# Mutating a minibinder against a bacterial TIR domain

A tryptophan on one helix of a TIR domain-containing protein from Actinomycetaceae offers its broad indole ring to a potential partner. Around it lie aliphatic and aromatic side chains, short strands and polar loops. The binder studied here covers this site with two helices and an N-terminal loop, 64 residues in all. The structures and outcomes below come from computation: they are plausible, but no experiment has confirmed them.

Target sequence: MSDNIQLFLSWAHDDAKLKESFLKLLKPRLRNARNHVFTWWEDSFILPGEEWKDEILTQLAEADYIVQLISPSFLASDFIRDYEIPGVGEAPLKKTLPVMLVDVPLDGSREFHQIDRRQIYRVLPGEARSYDYLENDPQRNRFVNGFVDAIVARVEGKGGYR

Starting binder: MIPISDLPEDEQQYIHLLALYFAMKAARELPNGSPEEFIARLRELMPQFEEAARERVRELAAAR

Modelled complex:
């Protein structure tokens, strides 16, 4: 029986159009992945009233991964900066899946809030090129197919992003 | 049960932000602890996270 893997999406509101474009390609491809059932917390139902908070706490304690859509707006967000940086603990964030939605230089000139201690999925290793950089549907489809492969490899314990 | 998409947009955003705070905290802490202890810690922090999420929703609404 395939394991259910719950995903949360983290994104900056200024990126809404690119986010929707990216998810339009990503969600169906994840749904088609063999051996795993991926669900998005954002597609869930909640109880009315105050009980929904306890249900969300339980669901999030069981959550598997956070997909982070990296962009200049994402990294500049006070909300992401304050609540997505690893806390006082020394363990690395093991539940994150960062992907370059919009180009951000990787040359040390930008603050990544330790997100870049884990490899950020992008067009080519060694380059800071992003989903936004790609100009046509075949390139974007290939990018998203590769990201699905990276997610599956990570979930199966085959290392980080390849 | 209510689908989140049926709520007013500000409430959807509030719930998303709150869930994001919880998910990031879980990503940091659950690898080394029990789910039960983690849930207890989140309950203690809930008012702080709710205040932060409500403030952020107001900031986004004011920017429109």
């Amino acid at each position: 029986m395939s394991d259910n893997i719950q995903l949360f999406l983290s994104w900056a509101h200024d990126d809404a159009k690119l986010k929707e474009s990216f998810l339009k390609l990503l969600k169906p491809r994840l749904r088609n992945a063999r051996n795993h059932v991926f669900t998005w917390w954002e597609d869930s139902f909640i109880l009315p009233g105050e009980e929904w908070k306890d249900e969300i706490l339980t669901q999030l304690a069981e959550a598997d991964y956070i997909v982070q859509l990296i962009s200049p707006s994402f990294l500049a967000s006070d909300f992401i900066r304050d609540y997505e940086i690893p806390g006082v603990g020394e363990a690395p964030l093991k539940k994150t899946l960062p992907v370059m939605l919009v180009d951000v230089p990787l040359d040390g000139s930008r603050e990544f809030h330790q997100i870049d201690r884990r490899q950020i999925y992008r067009v080519l290793p060694g380059e800071a090129r992003s989903y936004d950089y790609l100009e046509n549907d075949p390139q974007r489809n290939r990018f998203v197919n590769g990201f699905v492969d990276a997610i599956v490899a990570r979930v199966e314990g085959k290392g980080g992003y390849r | 049960m209510i689908p989140i998409s049926d709520l007013p947009e500000d409430e959807q955003q509030y719930i998303h932000l709150l869930a994001l705070y919880f998910a990031m905290k879980a990503a940091r802490e659950l690898p080394n602890g029990s789910p039960e202890e983690f849930i207890a810690r989140l309950r203690e922090l809930m008012p702080q996270f709710e205040e932060a999420a409500r403030e952020r929703v107001r900031e986004l609404a004011a920017a429109r």

Each mutant is built from, and compared with, the best design so far, called the incumbent. Mutated positions always belong to the binder.

## Met24 to Lys and Arg56 to Phe

Met24, on the first helix, packs against target Glu84, while Arg56, on the second, has no steady partner. The mutant ranks lower than the starting design and is set aside. It finds no reliable pose, so contacts cannot show which mutation is responsible.

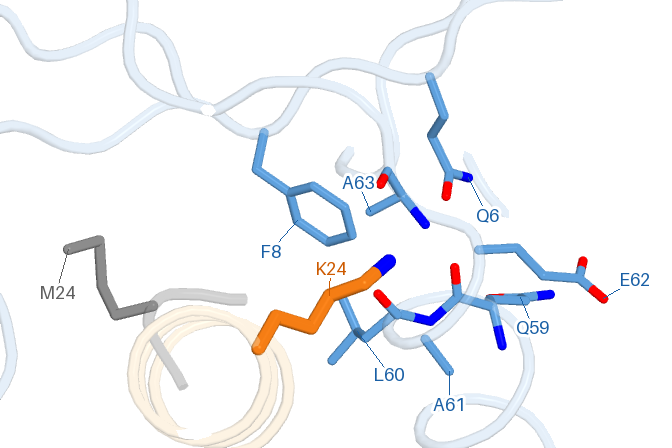
Met24 to Lys, overlaid on the earlier pose near target Phe8 and Leu60, with the old side chain gray, the new orange and the target blue. Only one of the repeated predictions is pictured each time, with dashes for its possible hydrogen bonds; some don't hold up in repeat predictions, and the text doesn't count them.

## Pro3 to Ser, Ala26 to Gly and Arg28 to Glu

Pro3 rests on target Phe45 and Ala26 grazes target Leu60. Arg28 lies along target Ile85, Pro86 and Leu93, hydrogen-bonding to the Ile85 backbone. These mutations are predicted to weaken binding, and the placement becomes uncertain. Glutamate cannot donate arginine's hydrogen bond, and glycine may loosen the helix.

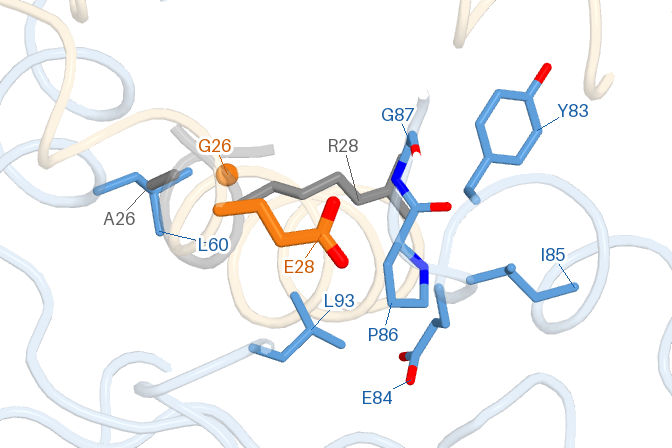
Arg28 to Glu and Ala26 to Gly, overlaid on the earlier pose near target Leu60, Ile85 and Pro86.

## Leu7 to Lys and Leu30 to Phe

Leu7, in the N-terminal loop, brushes target Ile46, and Leu30 meets target Ala61 at the end of the first helix. The mutant underperforms in silico. No trustworthy complex emerges, leaving the cause unresolved.

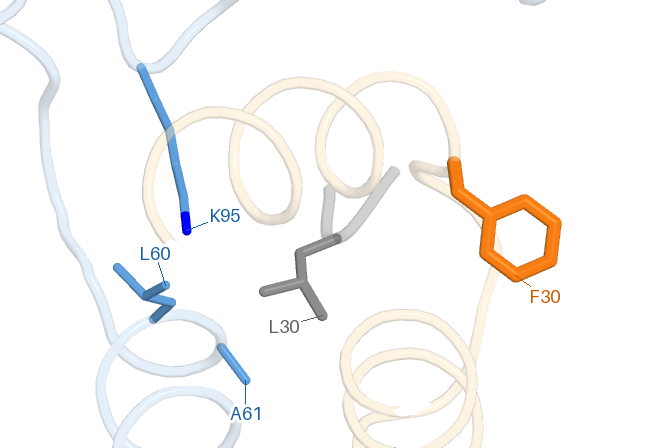
Leu30 to Phe, overlaid on the earlier pose near target Leu60 and Ala61.

## Phe22 to Leu and Met46 to Lys

Phe22 covers target Ile56, Leu57 and Leu60, and Met46 reaches from the second helix to target Lys53 and Leu57. The pair ranks lower, without a dependable docking arrangement. Leucine may cover this hydrophobic patch less fully, and Lys46 would bring a like charge toward target Lys53.

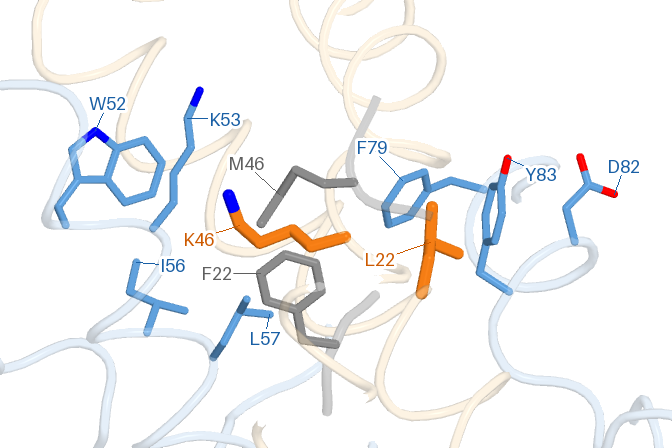
Phe22 to Leu and Met46 to Lys, overlaid on the earlier pose near target Lys53, Ile56 and Leu57.

## His16 to Leu and Arg43 to His

His16 packs against target Trp11, and Arg43 forms a salt bridge with target Asp54. This mutant underperforms in silico, and its position is poorly defined. Histidine, shorter than arginine and mostly neutral, probably cannot maintain the bridge, though Leu16 may also contribute.

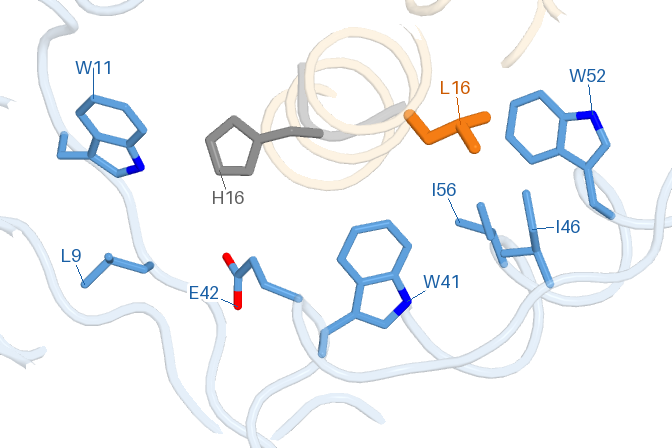
His16 to Leu, overlaid on the earlier pose near target Trp11 and Trp41.

## Leu20 to Gln and Met24 to Glu

Leu20 touches target Ser10, and Met24, one turn along, touches target Glu84. The mutant outperforms the starting design in silico by a wide margin and becomes the incumbent. Gln20 hydrogen-bonds to target Ser10 and the Trp11 backbone while packing on Phe8 and Phe79. Glu24 bonds to target Ser10 and Gln68. Together they seem to satisfy polar groups that hydrocarbon-rich side chains could only cover.

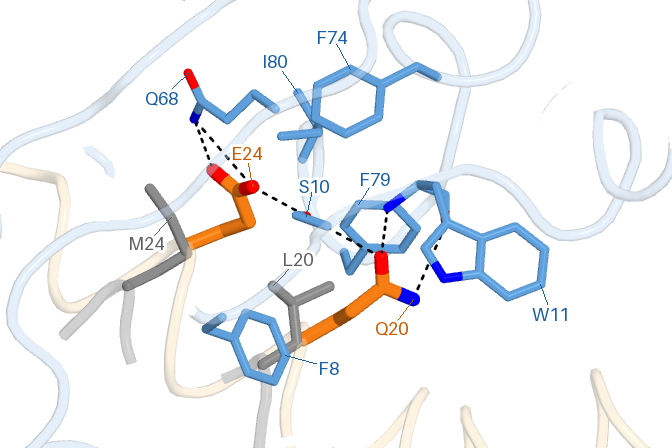
Leu20 to Gln and Met24 to Glu beside target Ser10, Trp11, Gln68 and Phe79.

## Lys25 to Tyr and Leu30 to Trp

Lys25 hydrogen-bonds to the backbone of target Asp82 and Tyr83, while Leu30 now lacks a steady contact. The mutant ranks about level with the incumbent, which stays. In a shifted pose, Tyr25 packs on target Ile85 and bonds to the Pro86 backbone, and Trp30 reaches target Leu93. Losses elsewhere, including the bond from His16 to target Trp11, may offset these gains.

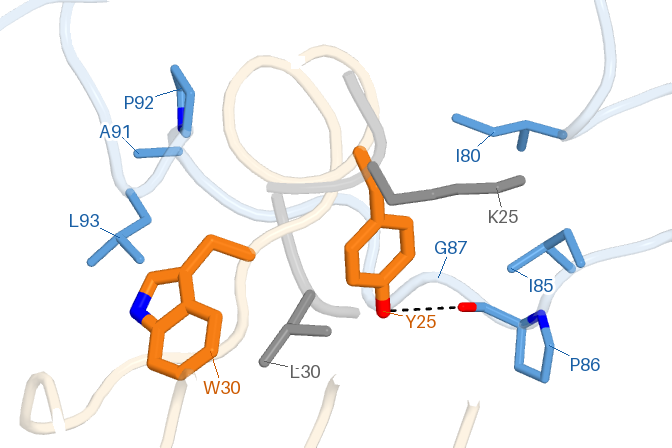
Lys25 to Tyr and Leu30 to Trp beside target Ile85, Pro86 and Leu93.

## Glu24 to Asp and Lys25 to Leu

Glu24 bonds to target Ser10 and Gln68, and Lys25 to the backbone of target Asp82 and Tyr83. The change is predicted to weaken binding greatly. Both new residues touch target Ile80, the hydrogen bonds vanish, and Asp24 sits near target Asp78. The shorter acid may face this like charge without reaching compensating partners.

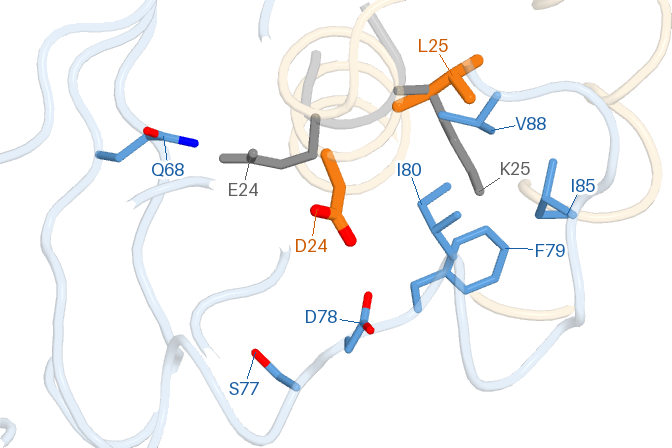
Glu24 to Asp and Lys25 to Leu beside target Gln68, Asp78 and Ile80.

## His16 to Phe and Ala19 to Ile

His16 hydrogen-bonds to target Trp11, His13 and the Leu9 backbone, while Ala19 fits against target Phe8 and Trp41. The mutant ranks far lower. Phe16 still packs on target Trp11, and Ile19 adds target Ile56. That extra packing apparently cannot replace the bonds made by histidine's ring nitrogens, although isoleucine's bulk could also be costly.

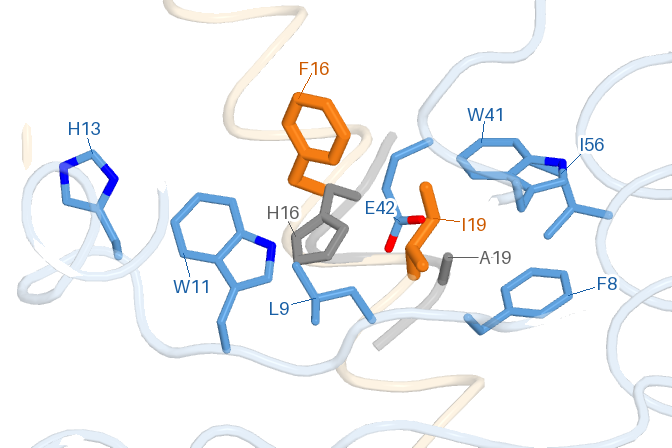
His16 to Phe and Ala19 to Ile beside target Phe8, Trp11, His13 and Trp41.

## Leu18 to Glu and Gln20 to Arg

Leu18 lies on target Trp52, and Gln20 bonds to target Ser10 and the Trp11 backbone. In silico, the mutant underperforms badly and has no convincing pose. A carboxylate is a poor substitute for leucine against an indole, and arginine may be too long for glutamine's niche.

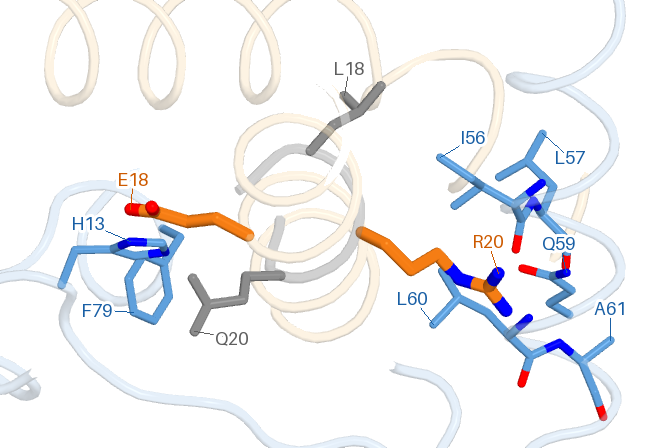
Leu18 to Glu and Gln20 to Arg, overlaid on the earlier pose near target Ile56, Leu60 and Phe79.

## Ile2 to Ala and Leu60 to Phe

Ile2 pairs its backbone with that of target Ile46, and the binder's Leu60 packs on target His13. The mutant ranks far lower and cannot be placed with assurance. Alanine keeps the backbone groups but favors extended conformations less, so the pairing may suffer. The phenylalanine's share is unknown.

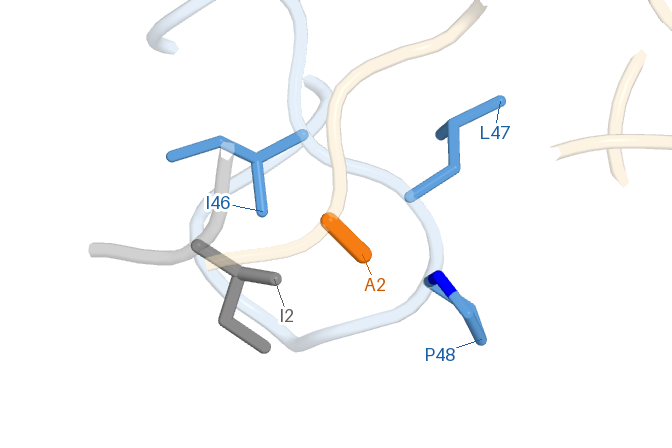
Ile2 to Ala beside target Ile46, Leu47 and Pro48.

## Met1 to Arg, Gln13 to Glu and Glu29 to Leu

Met1 packs on target Phe45 and Leu47, Gln13 meets target His13, and Glu29 skims target Val88 and Pro92. The combination is predicted to strengthen binding and becomes the incumbent. Arg1 packs on target Phe45 and Ile46 and forms a salt bridge with target Glu55. Glu13 stays against the histidine, and Leu29 gains target Ile85. Both the bridge and the added nonpolar contact plausibly help.

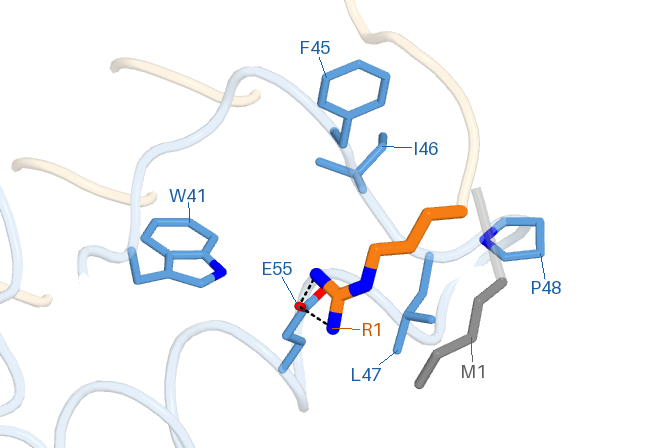
Met1 to Arg beside target Phe45, Ile46 and Glu55.

## Lys25 to Leu and Leu42 to Gly

Lys25 now touches target Ile85 and bonds to the Tyr83 backbone, while Leu42, on the second helix, packs on target Leu57. The mutant ranks higher and is carried forward. Leu25 keeps the Ile85 contact, and Gly42 scarcely reaches Leu57. Elsewhere, Glu9 gains a hydrogen bond to target His13, but Glu24 loses its bonds to target Ser10 and Gln68. These contacts do not readily explain the gain, though Leu25's presence here makes Asp24 the likelier cause of the earlier drop.

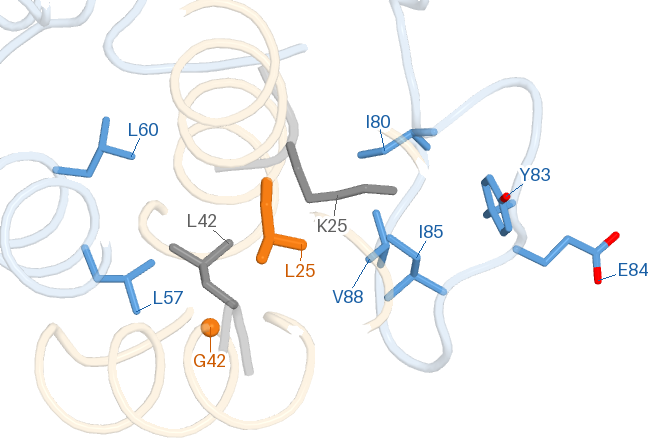
Lys25 to Leu and Leu42 to Gly beside target Leu57, Tyr83 and Ile85.

## Glu13 to Gln and Ala23 to Leu

Glu13 packs on target His13, close to the like-charged Asp14, and Ala23 nestles among target Phe8, Leu60 and Ile66. A large weakening of binding is predicted. Leu23 additionally reaches target Ser10, while Glu9, Gln12 and Gln13 largely lose target His13. Since earlier incumbents carried Gln13, the stronger suspect is Leu23, which may prop the helix away from the target.

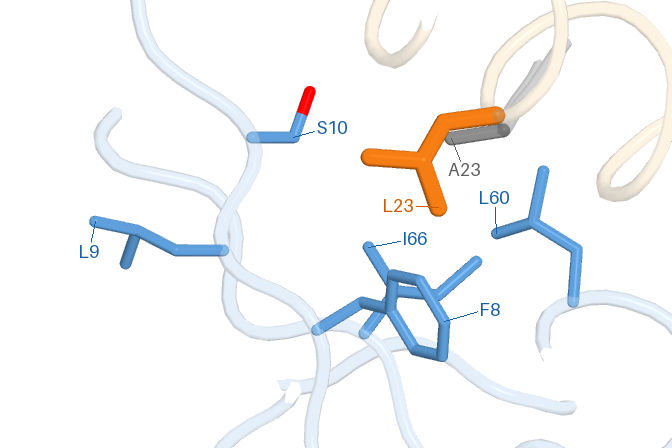
Ala23 to Leu among target Phe8, Ser10, Leu60 and Ile66.

## Phe49 to Met and Glu55 to Lys

On the second helix, Phe49 packs against target Phe79, and the binder's Glu55 has no steady partner. The mutant underperforms in silico. Met49 retains the contact and Lys55 makes none, but His16 loses a hydrogen bond to target Asp43. A flexible methionine may support the target's ring less firmly than another aromatic does.

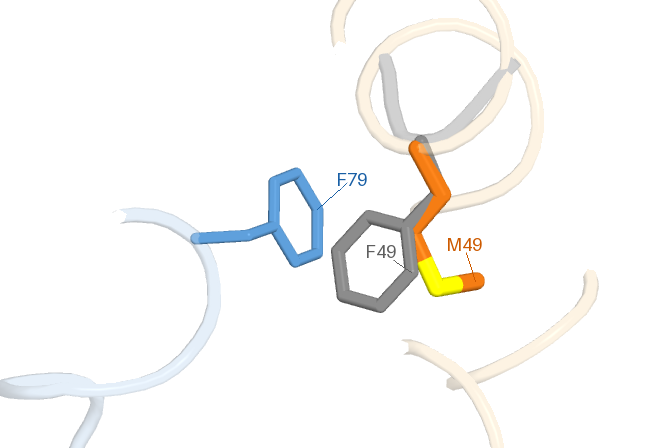
Phe49 to Met beside target Phe79, with the old binder overlaid on the new pose.

## Arg1 to Tyr and Leu17 to Met

Arg1 lies along target Phe45, Ile46 and Leu47 and bridges to target Glu55, while Leu17 touches target Ser77. The ranking is essentially unchanged, so the incumbent remains. Tyr1 preserves the packing and hydrogen-bonds to the same glutamate, and Met17 keeps the serine contact. A long side chain with a donor at its tip seems sufficient at position 1, even without charge.

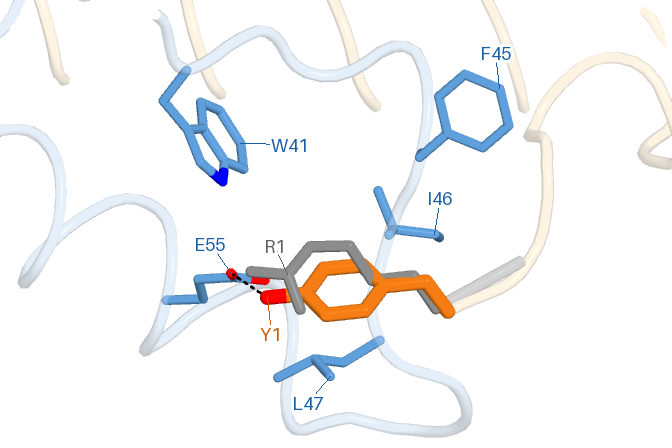
Arg1 to Tyr beside target Phe45, Ile46, Leu47 and Glu55.

## Gly42 to Ala and Glu55 to Arg

Gly42 only grazes target Leu57, and the binder's Glu55 makes no lasting contact. The mutant matches the incumbent in silico and is not adopted. Ala42 packs on target Leu57 as Ile39 loses it and target Thr58, possibly an even exchange. Arg55 merely brushes target Tyr83.

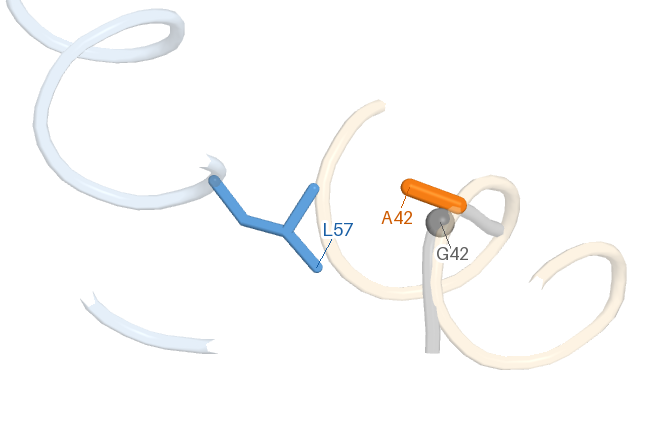
Gly42 to Ala beside target Leu57.

## Gln48 to Phe and Phe49 to Trp

Gln48 has no steady target contact, and Phe49 rests on target Phe79. The mutant ranks lower and is set aside. Phe48 just reaches target Asp82, and Trp49 spans target Phe79 and Tyr83. Glu24 regains its hydrogen bonds, but Ala23 loses target Ile66 and Leu17 loses target Ser77. The added bulk may disturb the seating of the first helix.

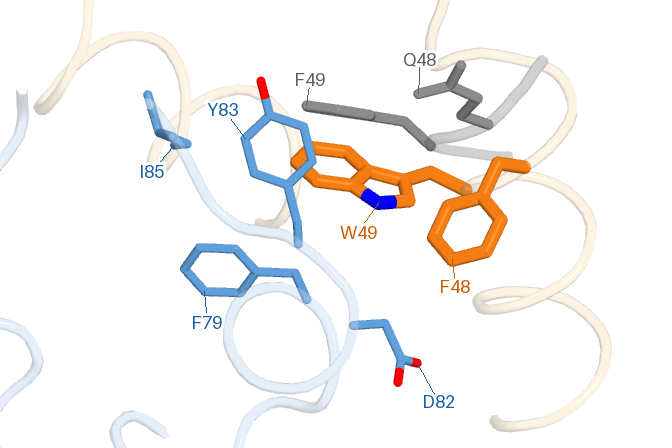
Gln48 to Phe and Phe49 to Trp beside target Phe79, Asp82 and Tyr83.

## The resulting design

The best design overall carries Arg1, Glu13, Gln20, Glu24, Leu25, Leu29 and Gly42. It ranks far higher than the starting binder, and its interface is predicted with confidence.

Final binder: RIPISDLPEDEQEYIHLLAQYFAELAARLLPNGSPEEFIARGRELMPQFEEAARERVRELAAAR

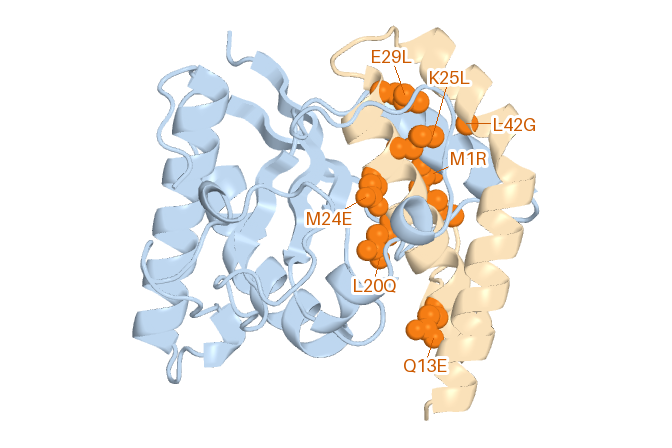
The final complex, with the target pale blue, the binder pale orange and the side chains that differ from the start as orange spheres.

## What the target asks of a binder

The predictions favor a first helix with mixed chemistry. Its nonpolar part places Tyr14, Ile15 and Leu18 on target Trp52, Phe22 on target Leu57, and a small Ala23 among target Phe8, Leu60 and Ile66. Leucines at 25 and 29 cover target Ile85 and Val88. Its polar part uses His16 near target Trp11 and Asp43, together with Gln20 and Glu24. This pair brings the largest gain, although its partners vary between models: in the final one, Gln20 bonds to the backbone of target Phe74, and Glu24 packs on target Ile80 near Asp78.

Around this helix, the models favor backbone pairing of Ile2 and Ile4 with target Ile46 and Ser44, a long donor at position 1 for target Glu55, and Arg28 reaching target His113 and Gln114. The second helix supplies Phe49 for target Phe79 and salt bridges from Arg43 and Glu50 to target Asp54 and Lys53.

Changes to avoid include nonpolar replacements for His16, bulk at 19 or 23, new charges at 18, 20 or 46, a shorter acid at 24, and methionine or tryptophan at 49. Each is tested only alongside another mutation, so these cautions remain inferences.